# Mutating a minibinder against the flagellar protein FliT

The target is the flagellar protein FliT from Porticoccaceae, possibly just one domain of it.

Target sequence: MNREQIESRERRLEQVIALSQEMLDSADRGQWDEFVSLEQRRRPDMLACFDLPVSATEAPRVRAHIEQLMALNERLTTVLQTAREESARQFRNLQKGRSAVHAYASAG

Starting binder sequence: MDEELEKKIKKYEKKEEKIEKEIKKVKKELEKLEKEEKKAEKEGKEDKKKRIEKLIRMLELNQEKLKALLGSLKIQREMVKLALEQNKKKEFKK

Structure prediction before any mutation:
């Protein structure tokens, strides 16, 4: 494995970490359009990071980045689970209001 | 420990399956709402069309949050798999 491939993976891992931090910030501000855009950017970089096996030479440095990213992603997962549940509740409430109006109008 | 990492992988896989099913449900509801929107447009029911458009936008955002959650879980699973592979390489050297 050459030095260019090692440096490219590290650069992409750093980008994925930075995007993950930006995603946390955007979710905290309720900026979900920005969040989605960031996730779409993050996904290809994530795939590129792991299209080649991690060598023994890279392993210690890659492990540090992995641990950092795992911590960030655990926070993202929690935020997303809360946001998902809230969004589903809001949708059900609007859909229930639509159904209630329909039912009353039909009965009347 | 490797056992703890393997448990995390299994945990993420189960969460991914739940989210994938939820994404499919949202996709079906979106298709239903899009058909209702086209019918309302064809019938000239502008107020109904606007209400359906709002529901579609809310559901599209929910779907994007679900896709982001799925991506986050897949990243976590891949990172744990990599850590497990690195642990196995160290044990092999011993």
């Amino acid at each position: 494995m050459n030095r260019e491939q090692i440096e490219s993976r590290e650069r992409r891992l750093e980008q994925v970490i930075a995007l993950s931090q930006e995603m946390l910030d955007s979710a905290d501000r309720g900026q979900w359009d920005e969040f989605v855009s960031l996730e779409q950017r993050r996904r290809p970089d994530m795939l590129a990071c792991f299209d080649l096996p991690v060598s023994a030479t890279e392993a210690p440095r890659v492990r540090a980045h992995i641990e950092q990213l795992m911590a960030l992603n655990e926070r993202l997962t929690t935020v997303l689970q809360t946001a998902r549940e809230e969004s589903a509740r809001q949708f059900r409430n609007l859909q229930k209001g639509r159904s209630a109006v329909h039912a009353y109008a039909s009965a009347g | 420990m490797d056992e703890e990492l393997e448990k995390k992988i299994k945990k993420y896989e189960k969460k991914e399956e739940k989210i994938e099913k939820e994404i499919k449900k949202v996709k079906k509801e979106l298709e239903k709402l899009e058909k209702e929107e086209k019918k309302a447009e064809k019938e000239g029911k502008e107020d109904k069309k606007k209400r359906i458009e709002k529901l579609i936008r809310m559901l599209e955002l929910n779907q994007e949050k679900l896709k982001a959650l799925l991506g986050s879980l897949k990243i976590q699973r891949e990172m744990v798999k990599l850590a497990l592979e690195q642990n196995k390489k160290k044990e092999f050297k011993k």

All structures and effects on binding described here are a model's predictions, not measured results.

## Glu22 to Phe, Glu29 to Trp and Gln86 to Arg

Together, these mutations left predicted binding about level with the parent sequence, the best design at the time. Phe22 traded a salt bridge with target Arg84 for packing against Arg84, Ser87 and Ala88. Trp29 lost a hydrogen bond to target Gln95 but lay against Ala88 and Phe91, while Arg86 hydrogen-bonded to the backbone of target Phe50. The binder shifted, and gains and losses may have cancelled.

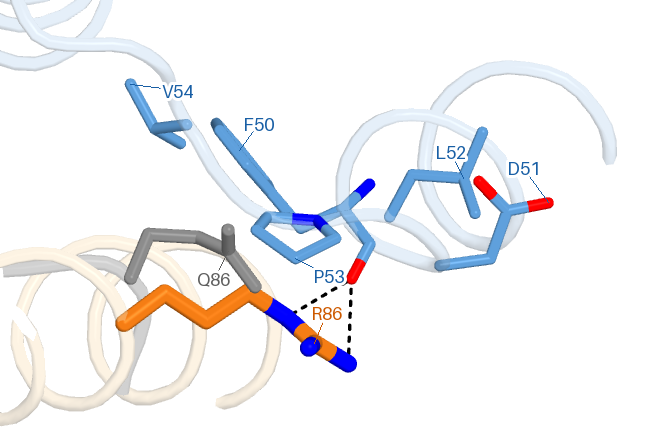
Gln86 to Arg near target Phe50, Pro53 and Val54, with the old binder overlaid on the new pose (old side chain gray, new one orange, target residues blue). Only one of the repeated predictions is pictured each time, with dashes for its possible hydrogen bonds; some don't hold up in repeat predictions, and the text doesn't count them.

## Glu22 to Gln

With Glu22 to Gln, the binder likely ranked alongside the parent sequence. Removing the charge reduced the salt bridge with target Arg84 to a glancing contact, suggesting that this ion pair contributed little.

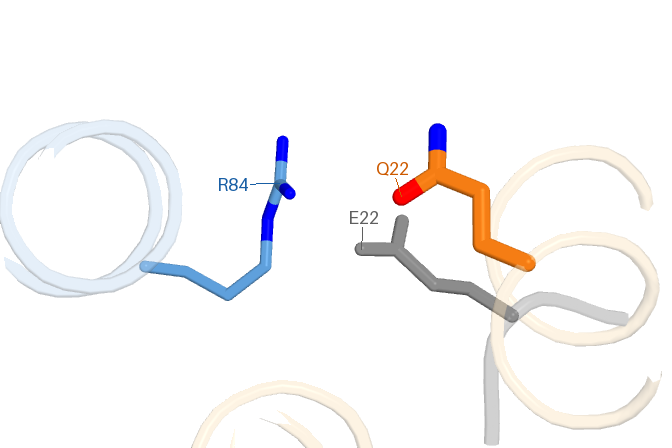
Glu22 to Gln beside target Arg84.

## Met58 to Gly

The Met58 to Gly variant seemed, in the model, to bind about as strongly as the parent sequence. On the binder's second helix, methionine had rested against target Gln90 and Leu94, whereas glycine made no lasting contact. That packing was apparently dispensable.

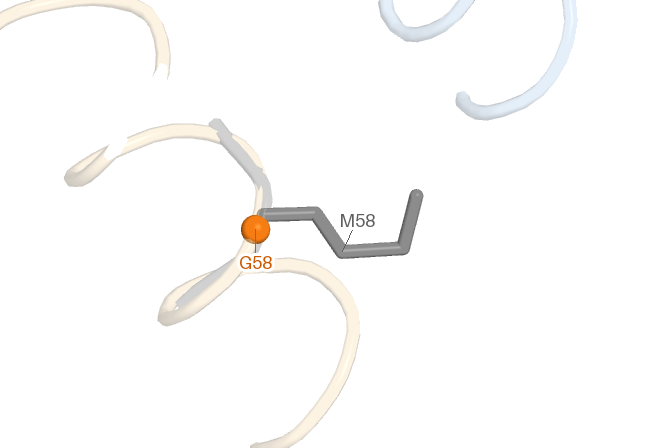
Met58 to Gly, with the old binder overlaid on the new pose.

## Lys54 to Gln, Leu61 to Glu, Leu69 to Phe and Met79 to Val

Predicted affinity for this variant was essentially unaltered. Binder position 54 stayed clear of the target, and Glu61 gave up leucine's contact with target Trp32. Phe69 kept target Leu80 but exchanged Thr77 and Gln81 for Arg84. The shorter Val79 retained target Met46 and Leu69 while losing Phe50 and Met70. The binder moved, and new contacts, including a salt bridge from its Lys8 to target Glu74, may have compensated.

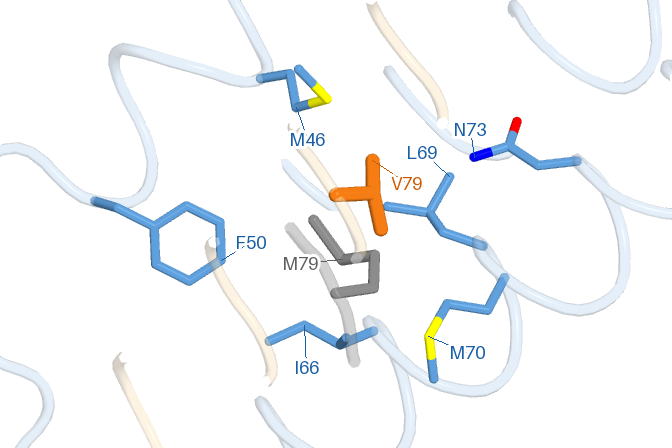
Met79 to Val near target Met46, Phe50, Leu69 and Met70.

## Lys89 to Asn

In the Lys89 to Asn variant, predicted recognition of the target was intact. This loop lysine had only grazed target Val54, so there was probably little to lose when asparagine made no stable contact.

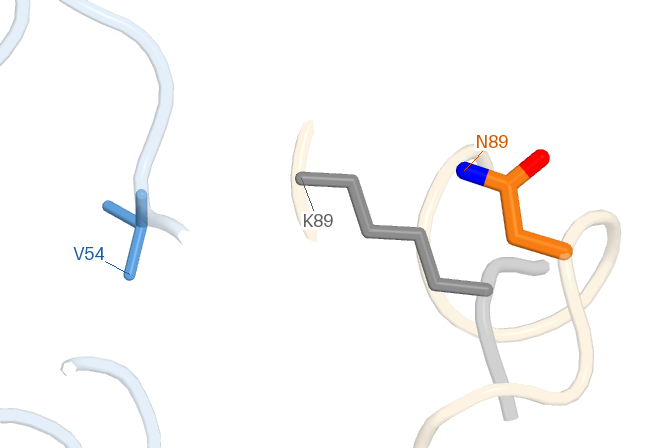
Lys89 to Asn near target Val54.

## Gln76 to Tyr

For binding to the target, Gln76 to Tyr was predicted to be harmful. Glutamine, on the second helix, had hydrogen-bonded to the backbone of target Met70 and lain against Asn73. Tyrosine kept only packing with Met70, and binder Ala68 and Leu69 lost contact with target Leu80 and Gln81, respectively. A slim, flexible amide probably suited this site better than a bulky ring.

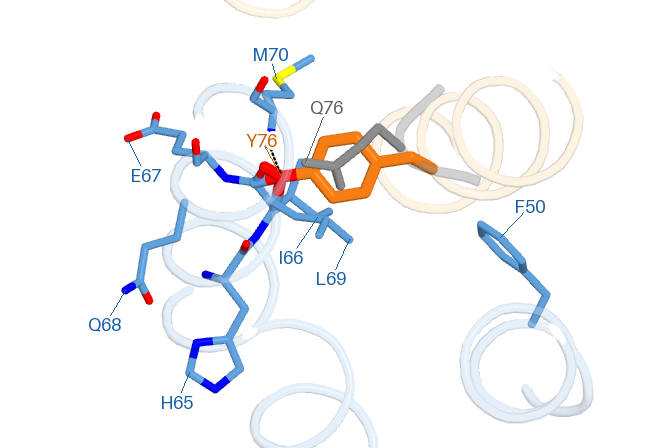
Gln76 to Tyr near target Ile66, Leu69 and Met70, with the old binder overlaid on the new pose.

## Glu29 to Ser

Glu29 to Ser left computed binding much as it was. Serine, on the first helix, still touched target Phe91 but lost the hydrogen bond to Gln95. As with tryptophan here, that bond appeared expendable.

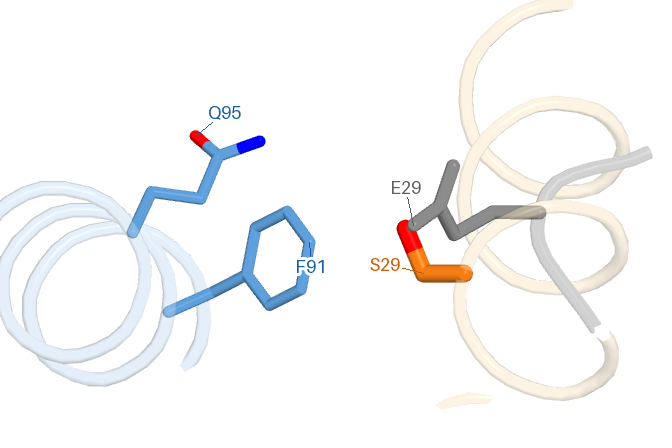
Glu29 to Ser near target Phe91 and Gln95.

## Leu82 to Met

With Leu82 to Met, the binder was expected to rank level with the parent sequence. Near the end of the second helix, leucine had contacted target Phe50 and Val54, and methionine kept only Phe50. A flexible hydrophobic side chain of similar size seemed an adequate substitute.

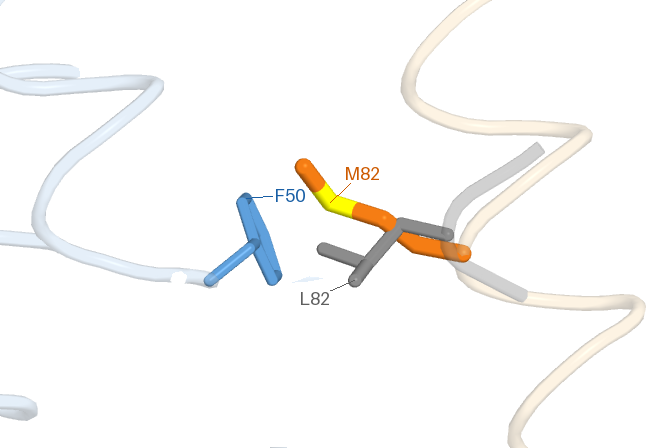
Leu82 to Met beside target Phe50, with the old binder overlaid on the new pose.

## Tyr12 to His, Leu33 to Ile and Leu55 to Met

This variant appeared to bind about as strongly as the parent sequence in the prediction. His12 lost tyrosine's faint contact with target Glu74, and Ile33 drew back from target Phe91. Met55 kept leucine's contacts with target Phe91 and Leu94 and added Gln95. The patch around Phe91 seemed tolerant of such hydrophobic exchanges.

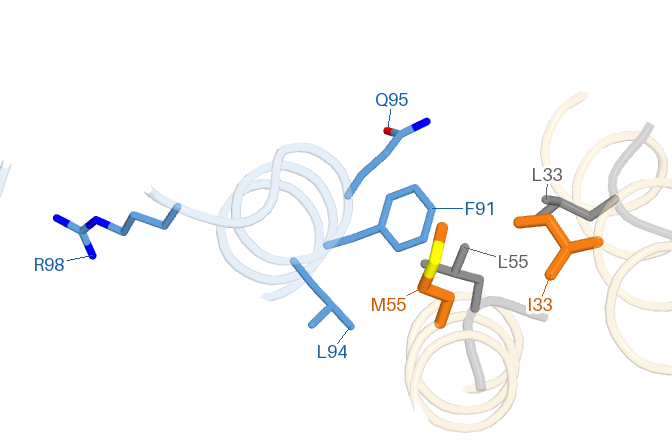
Leu55 to Met and Leu33 to Ile near target Phe91, Leu94 and Gln95.

## Lys54 to Ile, Leu69 to Val and Gln76 to Tyr

Predicted affinity for this combination was compromised. Ile54 stayed away from the target, and Val69 kept target Leu80 but lost Thr77 and Gln81. Tyr76 hydrogen-bonded to the backbone of target Leu69 instead of Met70, and the binder shifted. Tyr76 had been unfavorable alone, making it the likeliest cause, though Val69 may have contributed.

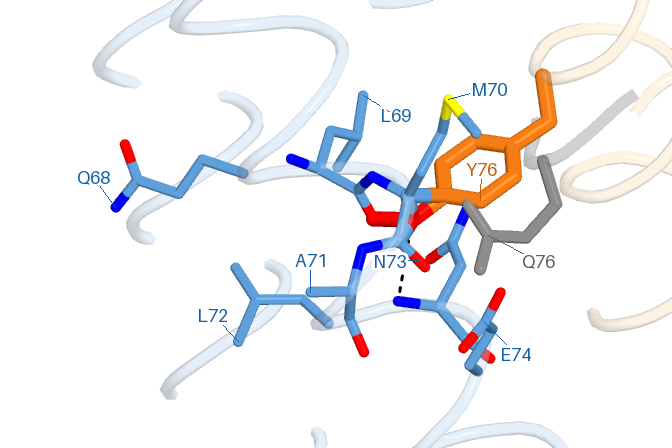
Gln76 to Tyr near target Leu69, Met70 and Asn73.

## Glu36 to Tyr

In the Glu36 to Tyr variant, modelled recognition of the target was preserved. The first-helix glutamate had no persistent contact, and tyrosine merely brushed target Arg98. The position probably lay too far out to matter. The starting design was still the parent sequence.

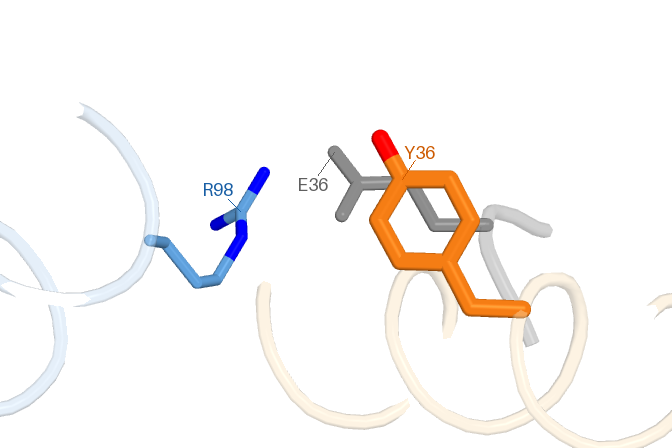
Glu36 to Tyr near target Arg98.

## Ser72 to Val

For predicted binding, Ser72 to Val was beneficial. Serine, midway along the second helix, had hydrogen-bonded to target Thr77. Valine packed against that threonine instead and formed a hydrogen bond to target Asn73 through its own backbone. Binder Tyr12 also gained a hydrogen bond to target Glu74. With target Leu76 and Leu80 nearby, a nonpolar side chain plausibly filled the site better than a hydroxyl. This variant became the parent sequence.

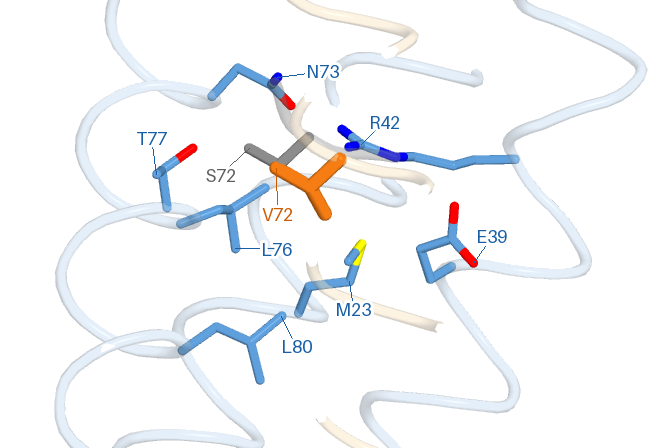
Ser72 to Val near target Asn73, Leu76, Thr77 and Leu80.

## Leu82 to Phe

What Leu82 to Phe did to computed binding was strengthen it. In the parent sequence, leucine touched target Phe50 and Ile66. Phenylalanine kept both and also reached Val54 and Val62. Since methionine had brought no gain earlier, the broad ring probably mattered, filling more of this hydrophobic pocket. Phe82 was carried forward with Val72.

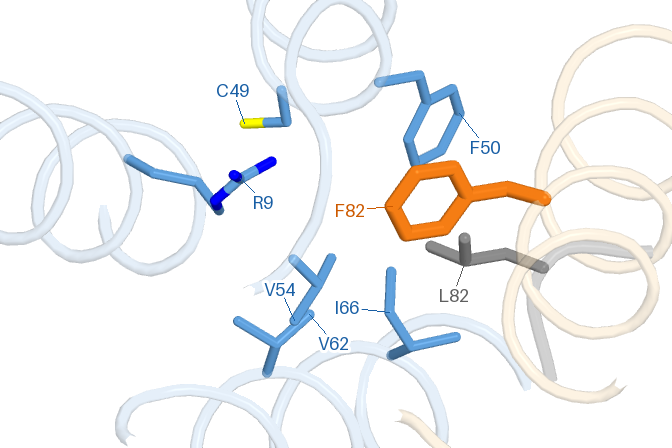
Leu82 to Phe among target Phe50, Val54, Val62 and Ile66.

## Glu64 to Leu, Ile75 to Met and Met79 to Ala

With these mutations, the binder likely ranked above the parent sequence. Glu64 had sat near the like-charged target Asp33, whereas leucine packed against Trp32, Asp33 and Val36. Met75 kept isoleucine's contacts with target Arg43 and Met46. Ala79 gave up most of methionine's contacts, retaining only target Phe50. Replacing repulsion with packing at position 64 was a plausible source of the gain, but none of the three was tested alone. All were kept.

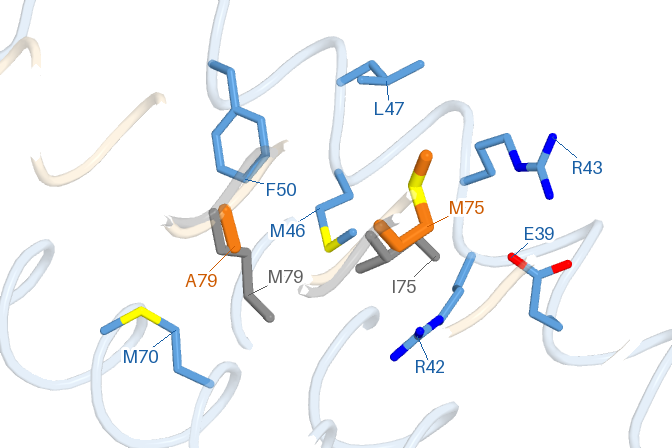
Ile75 to Met and Met79 to Ala near target Arg43, Met46 and Phe50.

## Glu22 to Arg, Val72 to Ala, Ala79 to Asp and Glu91 to Phe

The model suggested that this variant bound less strongly than the parent sequence. Arg22 lost the salt bridge to target Arg84, and Ala72 kept target Phe35 and Leu80 but lost Leu76. Asp79 exchanged packing on target Phe50 for a salt bridge to Arg42, while binder loop position 91 remained marginal. The binder shifted. Shrinking position 72 and placing a charge in hydrophobic surroundings at 79 could both have hurt, but their effects could not be separated. The variant was dropped.

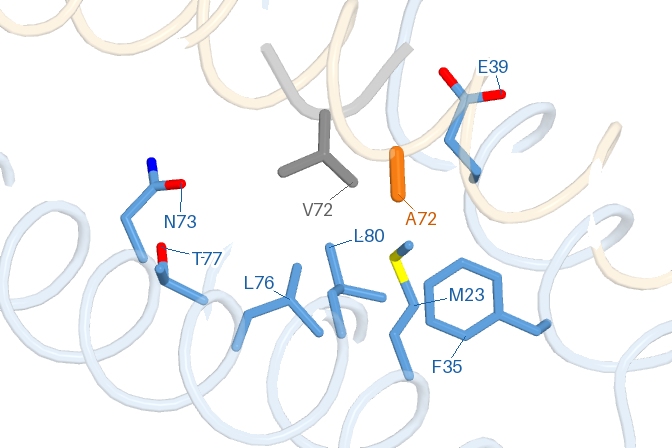
Val72 to Ala near target Phe35, Leu76 and Leu80.

## Lys15 to Phe, Leu55 to Met, Lys65 to Leu and Gly71 to Lys

Predicted affinity for this variant was improved. Phe15 reached target Gln81, where lysine had made no lasting contact. Met55 kept leucine's contacts with target Phe91, Leu94 and Gln95. Leu65 gave up hydrogen bonds to target Ser87 and the Ala83 backbone but still packed against Trp32, Ala83 and Arg84, a site that may suit an uncharged side chain. Lys71 lay against target Glu39, which glycine had scarcely reached, and lysine generally stabilizes helices better. No single mutation could be credited, and all four were kept.

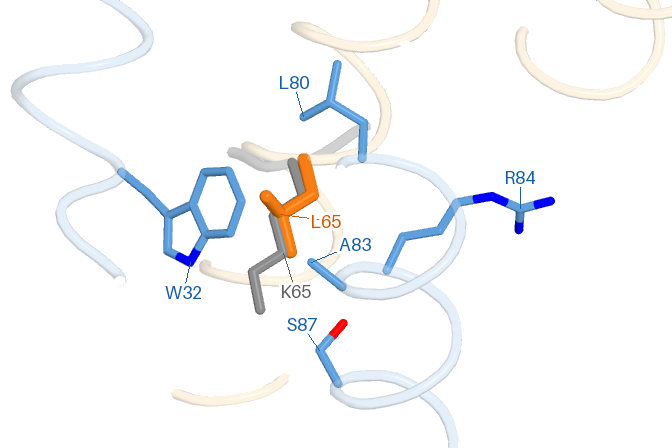
Lys65 to Leu near target Trp32, Ala83, Arg84 and Ser87.

## The resulting design

The best design carried Phe15, Met55, Leu64, Leu65, Lys71, Val72, Met75, Ala79 and Phe82. Its predicted binding was far better than the starting design's, and its interface was modelled with confidence.

Final binder sequence: MDEELEKKIKKYEKFEEKIEKEIKKVKKELEKLEKEEKKAEKEGKEDKKKRIEKMIRMLELNQLLLKALLKVLKMQREAVKFALEQNKKKEFKK

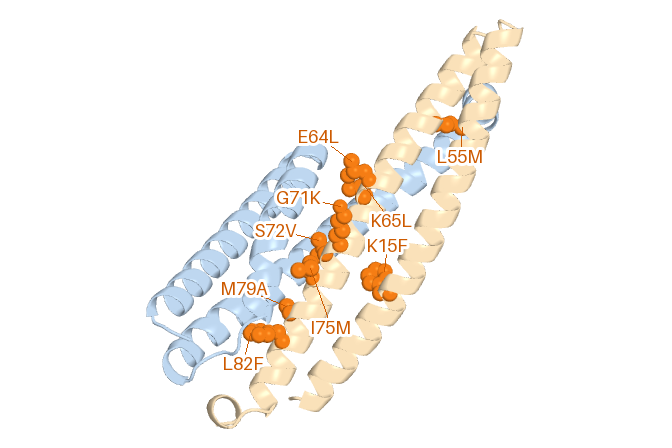
The whole final complex, with the target pale blue, the binder pale orange and side chains that differ from the start as orange spheres.

## What FliT wants from a binder

The predictions favor a largely hydrophobic face along the binder's second helix. The clearest preferences are valine at 72, near target Asn73 and Leu80, and phenylalanine at 82, against target Phe50, Val54 and Ile66. Glutamine at 76 is worth keeping for its hydrogen bond to the backbone of target Met70.

Leucines at binder positions 64 and 65, covering target Val36 and Trp32, are favored only as parts of combinations, as are Phe15, Met55, Lys71, Met75 and Ala79. Binder positions 29, 36, 58 and 89 appear tolerant, and the salt bridge from position 22 seems optional.

The predictions argue against tyrosine at binder position 76. More tentatively, they discourage an acid at 64 beside target Asp33, aspartate at 79 and shrinking Val72.